Designing a minibinder against a RusA-like resolvase from Klausavirus

This site on the Klausavirus RusA-like resolvase posed a mixed chemical problem. Its helices, strands and a loop set greasy side chains, including a tryptophan, among acidic and basic ones. A binder had to cover the nonpolar surface without leaving polar groups buried and unpaired. Every structure here, and every gain, loss or tie, was a computational estimate rather than a measurement.

The target sequence: MMLHNPPLIIVAHVPMVDALNANKGGHWGSTSPKVKVLREQGGWLMREKHKGRNVYFERCHINVRVLFPNKDRNRDTMNYYPTSKAHVDGFIDAKLAANDHEGIVIGPHLWPTRELSGIPRIAKFIYTIHHLDSTYE

The starting binder, 85 residues long: EEEEEEEEDEDDDEFFKLVKEYAKEVVKEALEEAEEKGIKDKEGKEKILEKYIKKLKDDYEKKGEDPQEFFLIRSLIKSAFDKAQ

In silico complex, binder last:
């Protein structure tokens, strides 16, 4: 009668200087050190969520809200997709799902918000991970 | 981007101030080790710094400390290192 698969919520605190932005100097080879750190962060946060237990989704959809530390009318939330992608790769490293194939992990999909992080110089990336019904397609 | 964060301008809390000072000490130690070893290039110094950062990460994991604190401290260490160049 009860028990549904509620969404999993993960919040990452990202100092703005560590965030990857597709439009800024993050193109020069950022697939190496900054990506690895963000991926490590994602993995650690996923493991902490379940204390090392396997949090396994057969299929999932991931939404992310990016709460910036201040109002900046020049920011485009979509430019922070590389940060969120690195985090999601870390979730998968920590056994969120079998792999990152687009049929299994959908997203991350970024949503702008007016809500601020409340922490100077730090953005909050708030992930909501929804179970999807399994399909063999 | 606005240069000032009106509500938080220069208003770092006690914890943030402590970790900024700690970050500076970590960089100081790493640069002293680089000098002792005759390492002068930025990449070599960064390798030494990463050793100190990894030790901190390992301590946080072993003690079950907050990952969010570690990544903040790491960010401040990297920032202090860049300023020291």
């Amino acid at each position: 009668m009860m028990l549904h698969n509620p969404p999993l919520i993960i919040v990452a605190h990202v100092p703005m200087v560590d965030a990857l932005n597709a439009n800024k100097g993050g193109h020069w080879g950022s697939t190496s050190p900054k990506v690895k750190v963000l991926r490590e962060q994602g993995g650690w946060l996923m493991r902490e969520k379940h204390k090392g237990r396997n949090v396994y989704f057969e299929r999932c959809h991931i939404n992310v809200r990016v709460l910036f530390p201040n109002k900046d009318r020049n920011r485009d939330t979509m430019n922070y997709y590389p940060t969120s992608k690195a985090h999601v790769d870390g979730f998968i490293d920590a056994k969120l799902a079998a792999n990152d194939h687009e049929g299994i992990v959908i997203g991350p999909h970024l949503w702008p918000t007016r809500e601020l992080s409340g922490i100077p110089r730090i953005a909050k990336f708030i992930y909501t991970i929804h179970h999807l019904d399994s399909t063999y397609e | 981007e606005e240069e000032e964060e009106e509500e938080e301008d220069e208003d770092d809390d006690e914890f943030f101030k402590l970790v900024k000072e700690y970050a500076k000490e970590v960089v100081k130690e790493a640069l002293e080790e680089a000098e002792e070893k005759g390492i002068k290039d930025k990449e070599g110094k960064e390798k030494i710094l990463e050793k100190y950062i990894k030790k901190l990460k390992d301590d946080y994991e072993k003690k079950g400390e907050d990952p969010q604190e570690f990544f903040l401290i790491r960010s401040l260490i990297k920032s202090a290192f860049d300023k020291a160049q």

The binder began with an acidic loop and met the target mainly through its second and third helices. Below, the target's residues are labelled as such, and all others belong to the binder.

The first variant was E1L+D12W+E65D+F70I. Loop residue D12 had formed a salt bridge with target R121, and F70 in the third helix had rested on target W44; E1 only grazed target N74, and E65 had no stable contact. It ranked far lower than the start, with no reliable binding mode predicted. Losing an ion pair and an aromatic contact together could explain this, though no single mutation could be blamed.

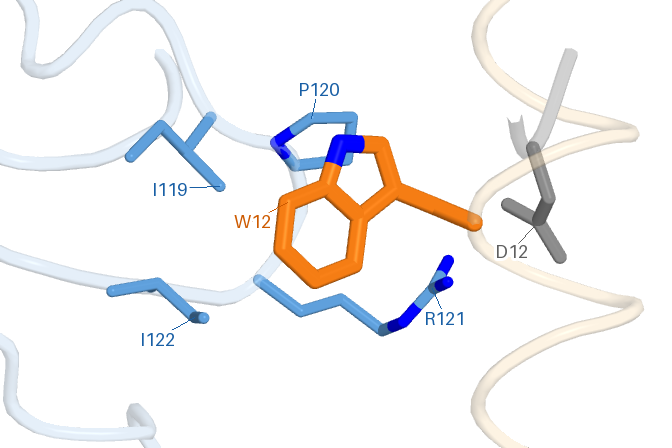
D12W near target P120 and R121, with the old side chain gray, the new one orange and target residues blue. Throughout, dashed lines are the polar contacts of just the one model drawn; some don't hold up in repeat predictions, and the text doesn't count them.

Q68N shortened a third-helix residue that had hydrogen-bonded to the backbone of target V11 and H13 and lain against the latter. This variant outperformed the start by a wide margin in silico and became the best design so far. Asparagine kept those contacts, added packing on target A12 and gained a hydrogen bond to target Q41. One methylene shorter and less flexible, it probably held its amide where it could satisfy both the strand and the neighbouring helix.

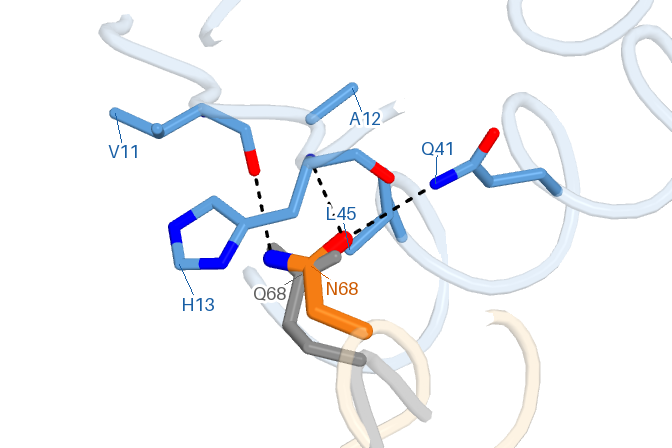
Q68N with target V11, A12, H13 and Q41.

Next came E21K+K57R+L72I+S75G. K57, in the second helix, had paired with target E40 and leaned on target W44. L72 had touched target I122, S75 had met target P15 and hydrogen-bonded to target D18, and E21 had no steady partner. The variant ranked lower. I72 added contact with target H13, but glycine gave up the hydrogen bond, and R57, though still paired, approached the like charge of target R47. Either of those last two changes might have hurt.

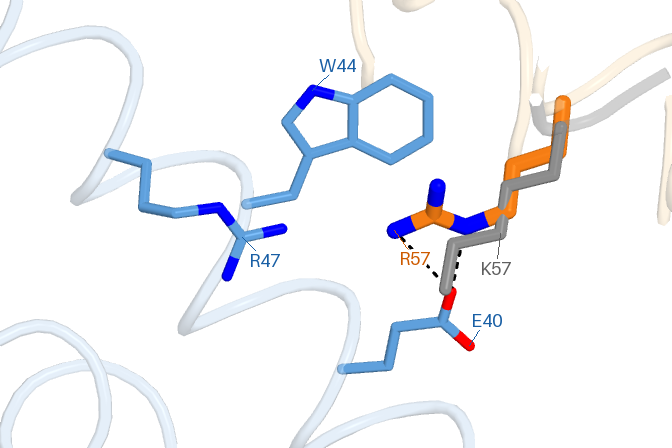
K57R with target E40, W44 and R47.

N68Y replaced the amide that linked the target's strand backbone to target Q41. The variant underperformed badly in silico and could not be placed with confidence. Tyrosine was probably too bulky here, and its lone hydroxyl could not reproduce an amide's hydrogen bonds.

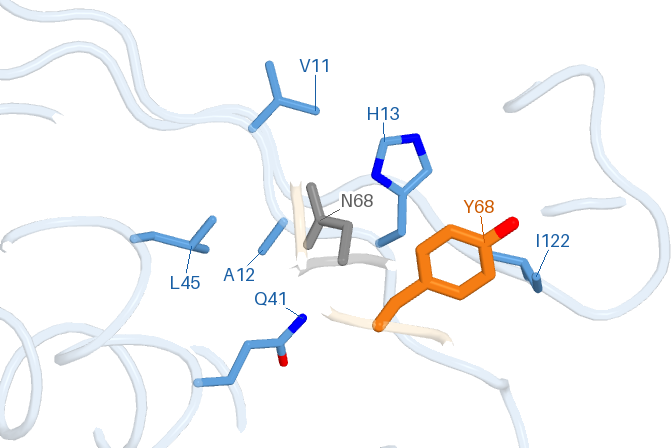
N68Y with target V11, H13, Q41 and L45.

F16L altered a first-helix residue that had lain against target R121. The ranking hardly moved, and the mutation was not kept. Leucine barely reached the arginine, while E3 gained a salt bridge with target K24. The ring's contact seemed dispensable, unless the new pair had compensated.

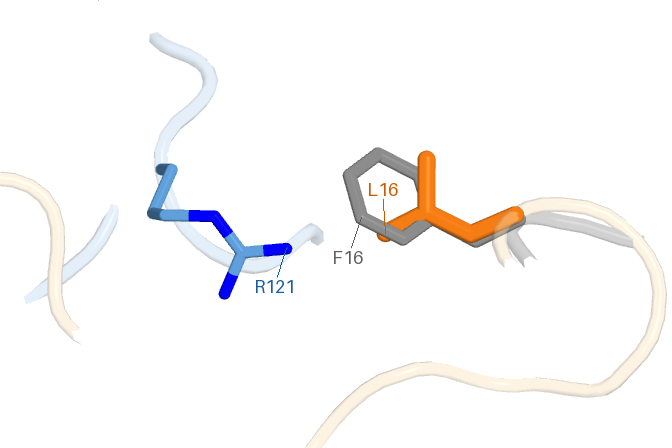
F16L beside target R121.

D12Q+Y60F+E65V+F71I changed the partner of target R121, a second-helix tyrosine on target W44, the unengaged E65, and a phenylalanine that had spanned target V37, E40, Q41 and W44. It ranked far lower and yielded no trustworthy complex. Isoleucine may have been unable to cover the ring's broad footprint, but the removal of D12's charge was also a suspect.

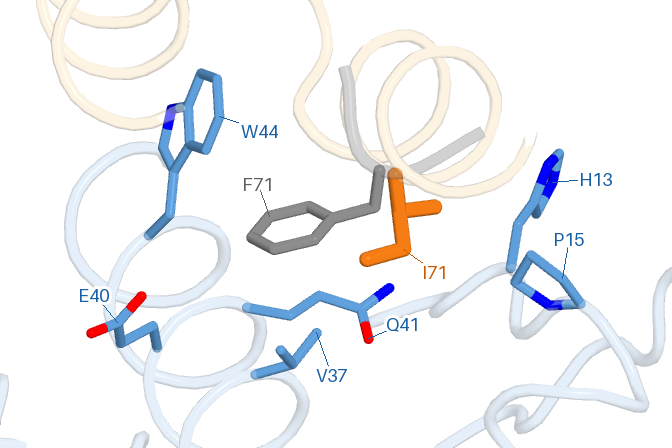
F71I with target V37, E40, Q41 and W44.

In E1S+E61K, E1 had lacked a steady contact, while E61 in the second helix had rested on target W44. The pair outperformed the Q68N design in silico, and both mutations were carried forward. K61 still lay on the tryptophan and S1 remained free, so the contacts did not explain the gain. A positive charge near target E40 may have helped, but neither mutation was tried alone.

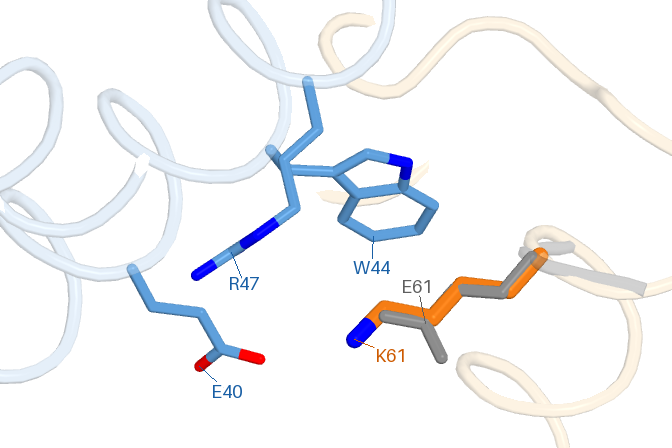
E61K with target E40, W44 and R47.

E2M+K57I+L72F+R74F placed hydrophobic residues where E2 had brushed target K24, K57 had paired with target E40, and the third helix's L72 and R74 had touched target I122 and V37, respectively. The ranking fell steeply, and the pose became uncertain. Plausibly the salt bridge was missed or the new rings did not fit; extra hydrophobicity was no guarantee of improvement.

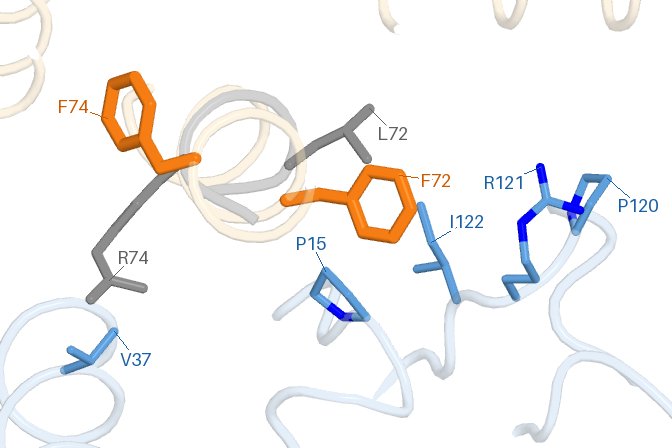
L72F and R74F near target V37 and I122, with the variant laid onto the earlier design's pose.

F16L was then tried on the updated design, where F16 still leaned on target R121. It again ranked about level and was set aside. Leucine scarcely touched the arginine, and this time no new salt bridge appeared, strengthening the inference that the ring contributed little.

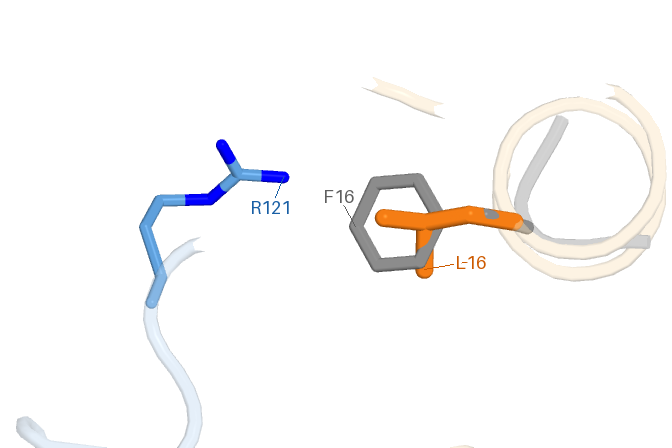
F16L and target R121.

E6D+K57M changed a loop residue that had skimmed target R121 and the lysine paired with target E40. It underperformed the best design so far in silico. D6 had no stable contact, and methionine preserved the packing on target E40 and W44 but could not form an ion pair. K61 took up a salt bridge with target E40, yet this apparently did not make up for the missing charge at 57.

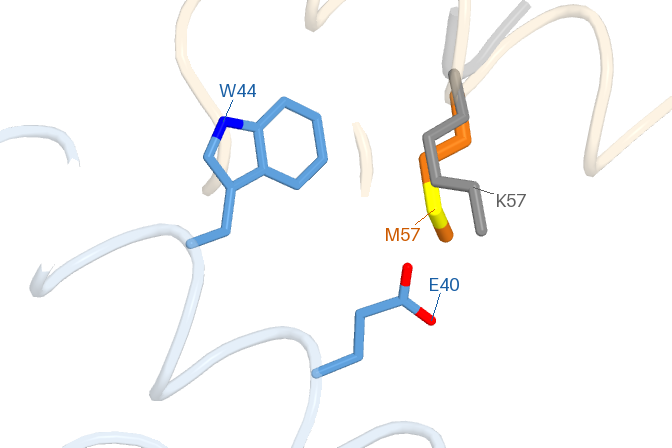
K57M with target E40 and W44.

P67E+N68I+F70I+R74E concentrated on the third helix. P67 had nestled against target W44, L45 and E48, N68 had bonded to the strand backbone, F70 had touched target W44, and R74 had met target V37. This variant ranked far lower, without a dependable pose. Among several possible causes, isoleucine's side chain could not hydrogen-bond at 68, and glutamate at 67 may have been repelled by target E48.

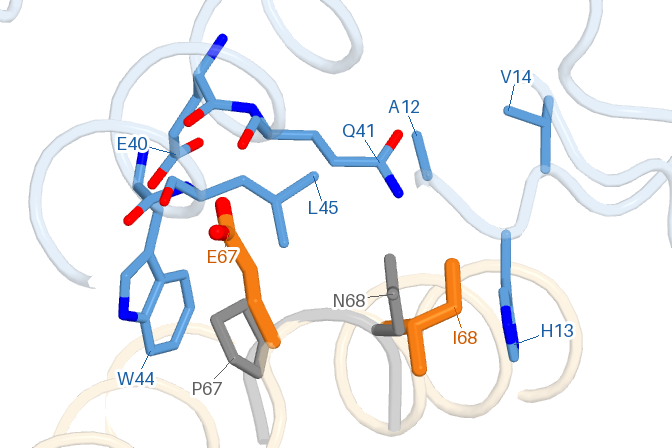
N68I and P67E near target H13, Q41, W44 and L45, with the variant laid onto the earlier design's pose.

D82N removed a charge late in the third helix, where the aspartate had made no lasting target contact. The variant tied, roughly, and was not adopted. Asparagine also stayed clear of the target, as expected for a position outside the interface.

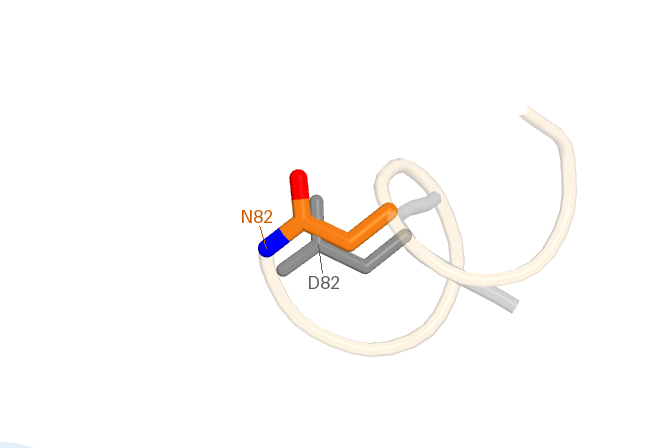
D82N, with no target residue close enough to be drawn.

E2H changed a loop residue that had only glanced off target K24. The ranking was essentially unchanged, so E2 stayed. Histidine found no steady partner, suggesting that the fleeting contact had been worth little.

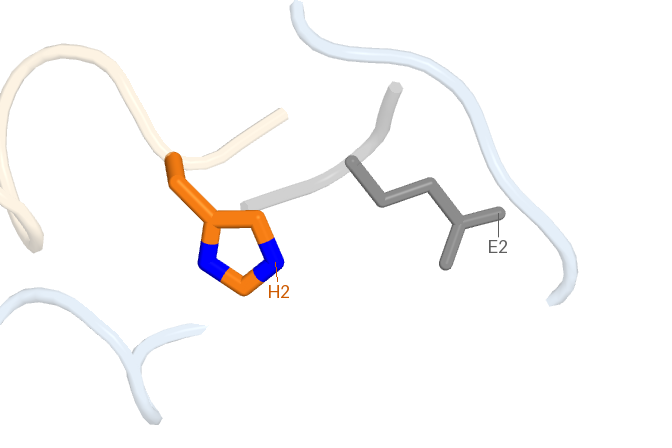
E2H, with the old binder laid onto the new pose and no target residue close enough to be drawn.

In E8A+P67F, E8 had barely reached target R121, whereas P67 had sat against target W44, L45 and E48. The variant underperformed heavily in silico, and no convincing complex emerged. P67F was the likelier cause, though it was not isolated: proline is compact and suits the start of a helix, while phenylalanine needs much more room.

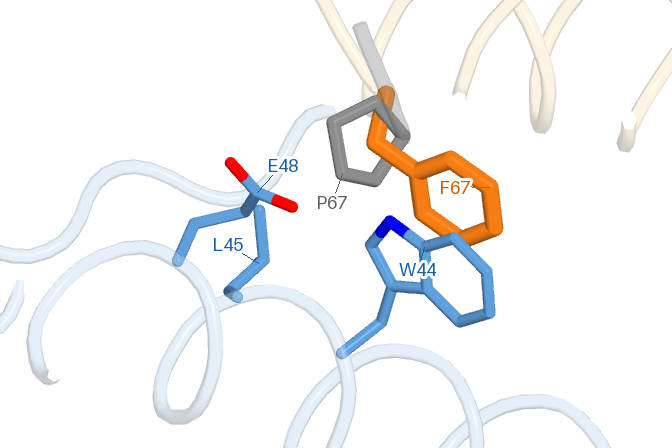
P67F with target W44, L45 and E48.

E7Q+D9Q+K61Q+N68Y altered loop acids that had grazed target R121, the lysine on target W44, and the asparagine bonded to the strand. It ranked far lower, and its placement was unreliable. N68Y alone had done similar damage, so the result said little about the other mutations.

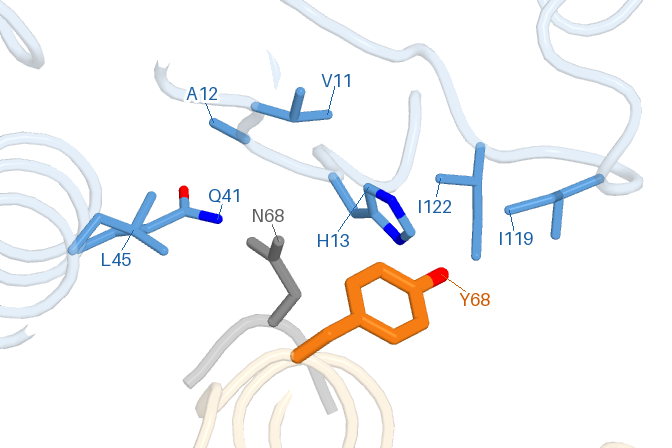
N68Y near target V11, H13 and Q41, with the variant laid onto the earlier design's pose.

E8I+F16L+K57M+Y60F followed. E8 had brushed target R121 and F16 had rested on it, while K57 and Y60 had both touched target W44, with K57 also pairing with target E40. The ranking dropped. I8 and L16 made little or no contact; M57 and F60 kept their packing, but the salt bridge was gone. Both variants containing K57M had now ranked lower, which pointed to that charge without proving its role.

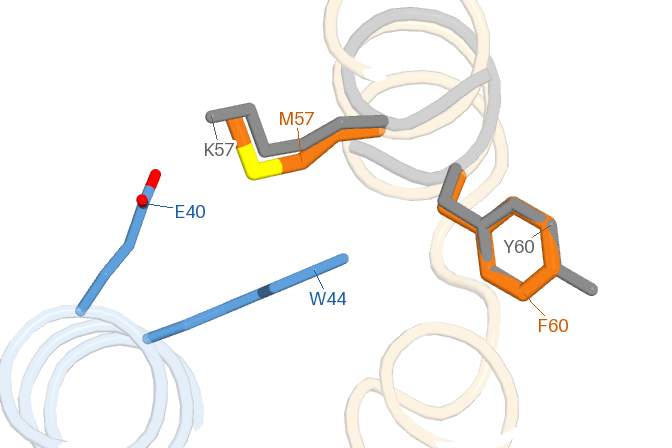
K57M and Y60F with target E40 and W44.

F70M+S75T changed the ring on target W44 and the serine that had touched target P15 and bonded to target D18. In silico, it underperformed by a large margin. Both replacements kept those contacts, and threonine also packed against target D18, but F16 lost target R121 and K57 no longer packed on target E40. A flexible methionine or threonine's extra methyl may have shifted the fit, although the contacts hardly accounted for so large a drop.

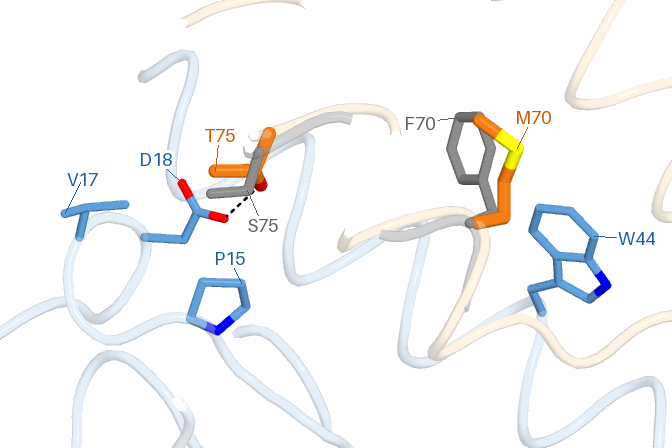
S75T and F70M with target P15, D18 and W44.

In E6D+D13P+F16L+S79R, E6 had skimmed target R121 and F16 had leaned on it, while D13 in the loop and S79 in the third helix had no steady partners. This variant ranked higher and became the best design so far, with all four mutations. P13 and L16 both settled against target P120, and R79 reached target V17; D6 remained marginal, and K57 lost its packing on target E40. New nonpolar contact at the interface's edges probably helped. F16L had been neutral alone, so any benefit from it seemed to depend on its companions.

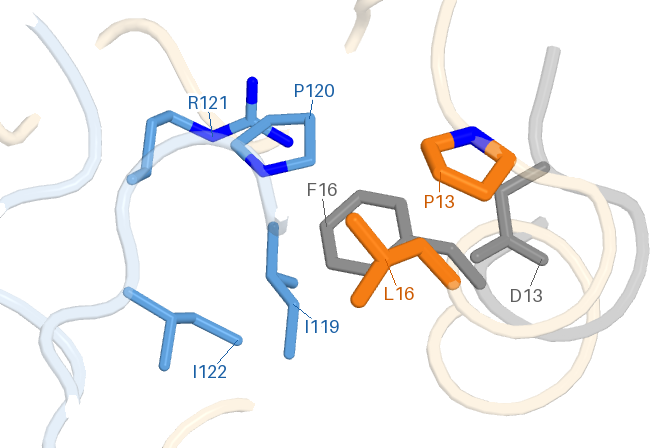
F16L and D13P near target P120, R121 and I122.

D6I+F71V changed a residue that barely met target R121 and the ring spanning target V37, E40, Q41 and W44. It ranked far lower. I6 stayed peripheral, while valine touched only target P15 and Q41. K57 regained packing on target E40 and K61 paired with that glutamate, without rescuing the variant. As with F71I, a smaller branched side chain likely left too much surface uncovered.

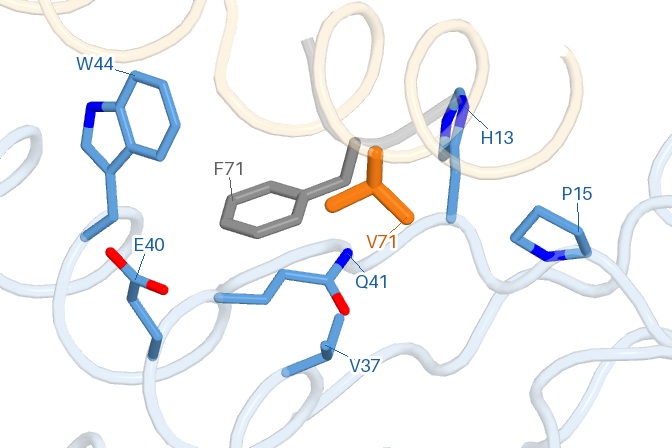
F71V with target P15, V37, Q41 and W44.

The best design overall carried E1S+E6D+D13P+F16L+E61K+Q68N+S79R. It ranked far higher than the start, with a confidently predicted interface.

Its sequence: SEEEEDEEDEDDPEFLKLVKEYAKEVVKEALEEAEEKGIKDKEGKEKILEKYIKKLKDDYKKKGEDPNEFFLIRSLIKRAFDKAQ

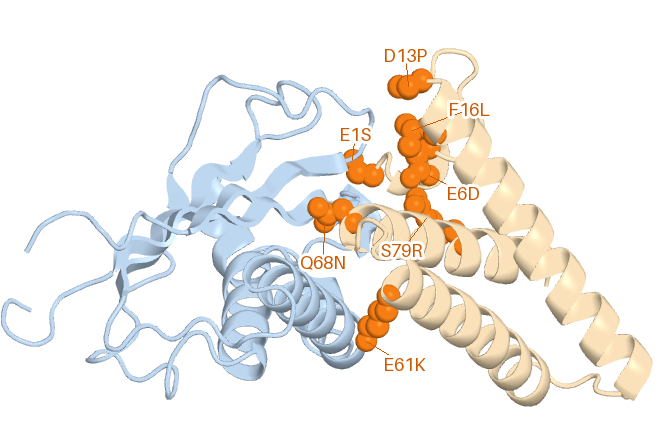
The final complex, with the target pale blue, the binder pale orange and side chains that differ from the start as orange spheres.

The predictions favored, most clearly, a short amide at binder position 68, bonding to the backbone of target V11 and H13 and to target Q41. Around target W44 they favored a compact P67 and aromatic rings at 70 and 71, supported by Y60 and K61. They also favored K57 opposite target E40, D12 opposite target R121, and a small hydroxyl at 75 for target D18, with edge packing from P13 and L16 on target P120 and from R79 on target V17. Apart from position 68, these preferences rested on combined mutations and were less certain.

The changes to avoid, by the same predictions, were bulk at 67 or 68, smaller aliphatic residues at 70 or 71, and loss of the charge at 57. Single mutations at peripheral positions 2 and 82 made little computed difference.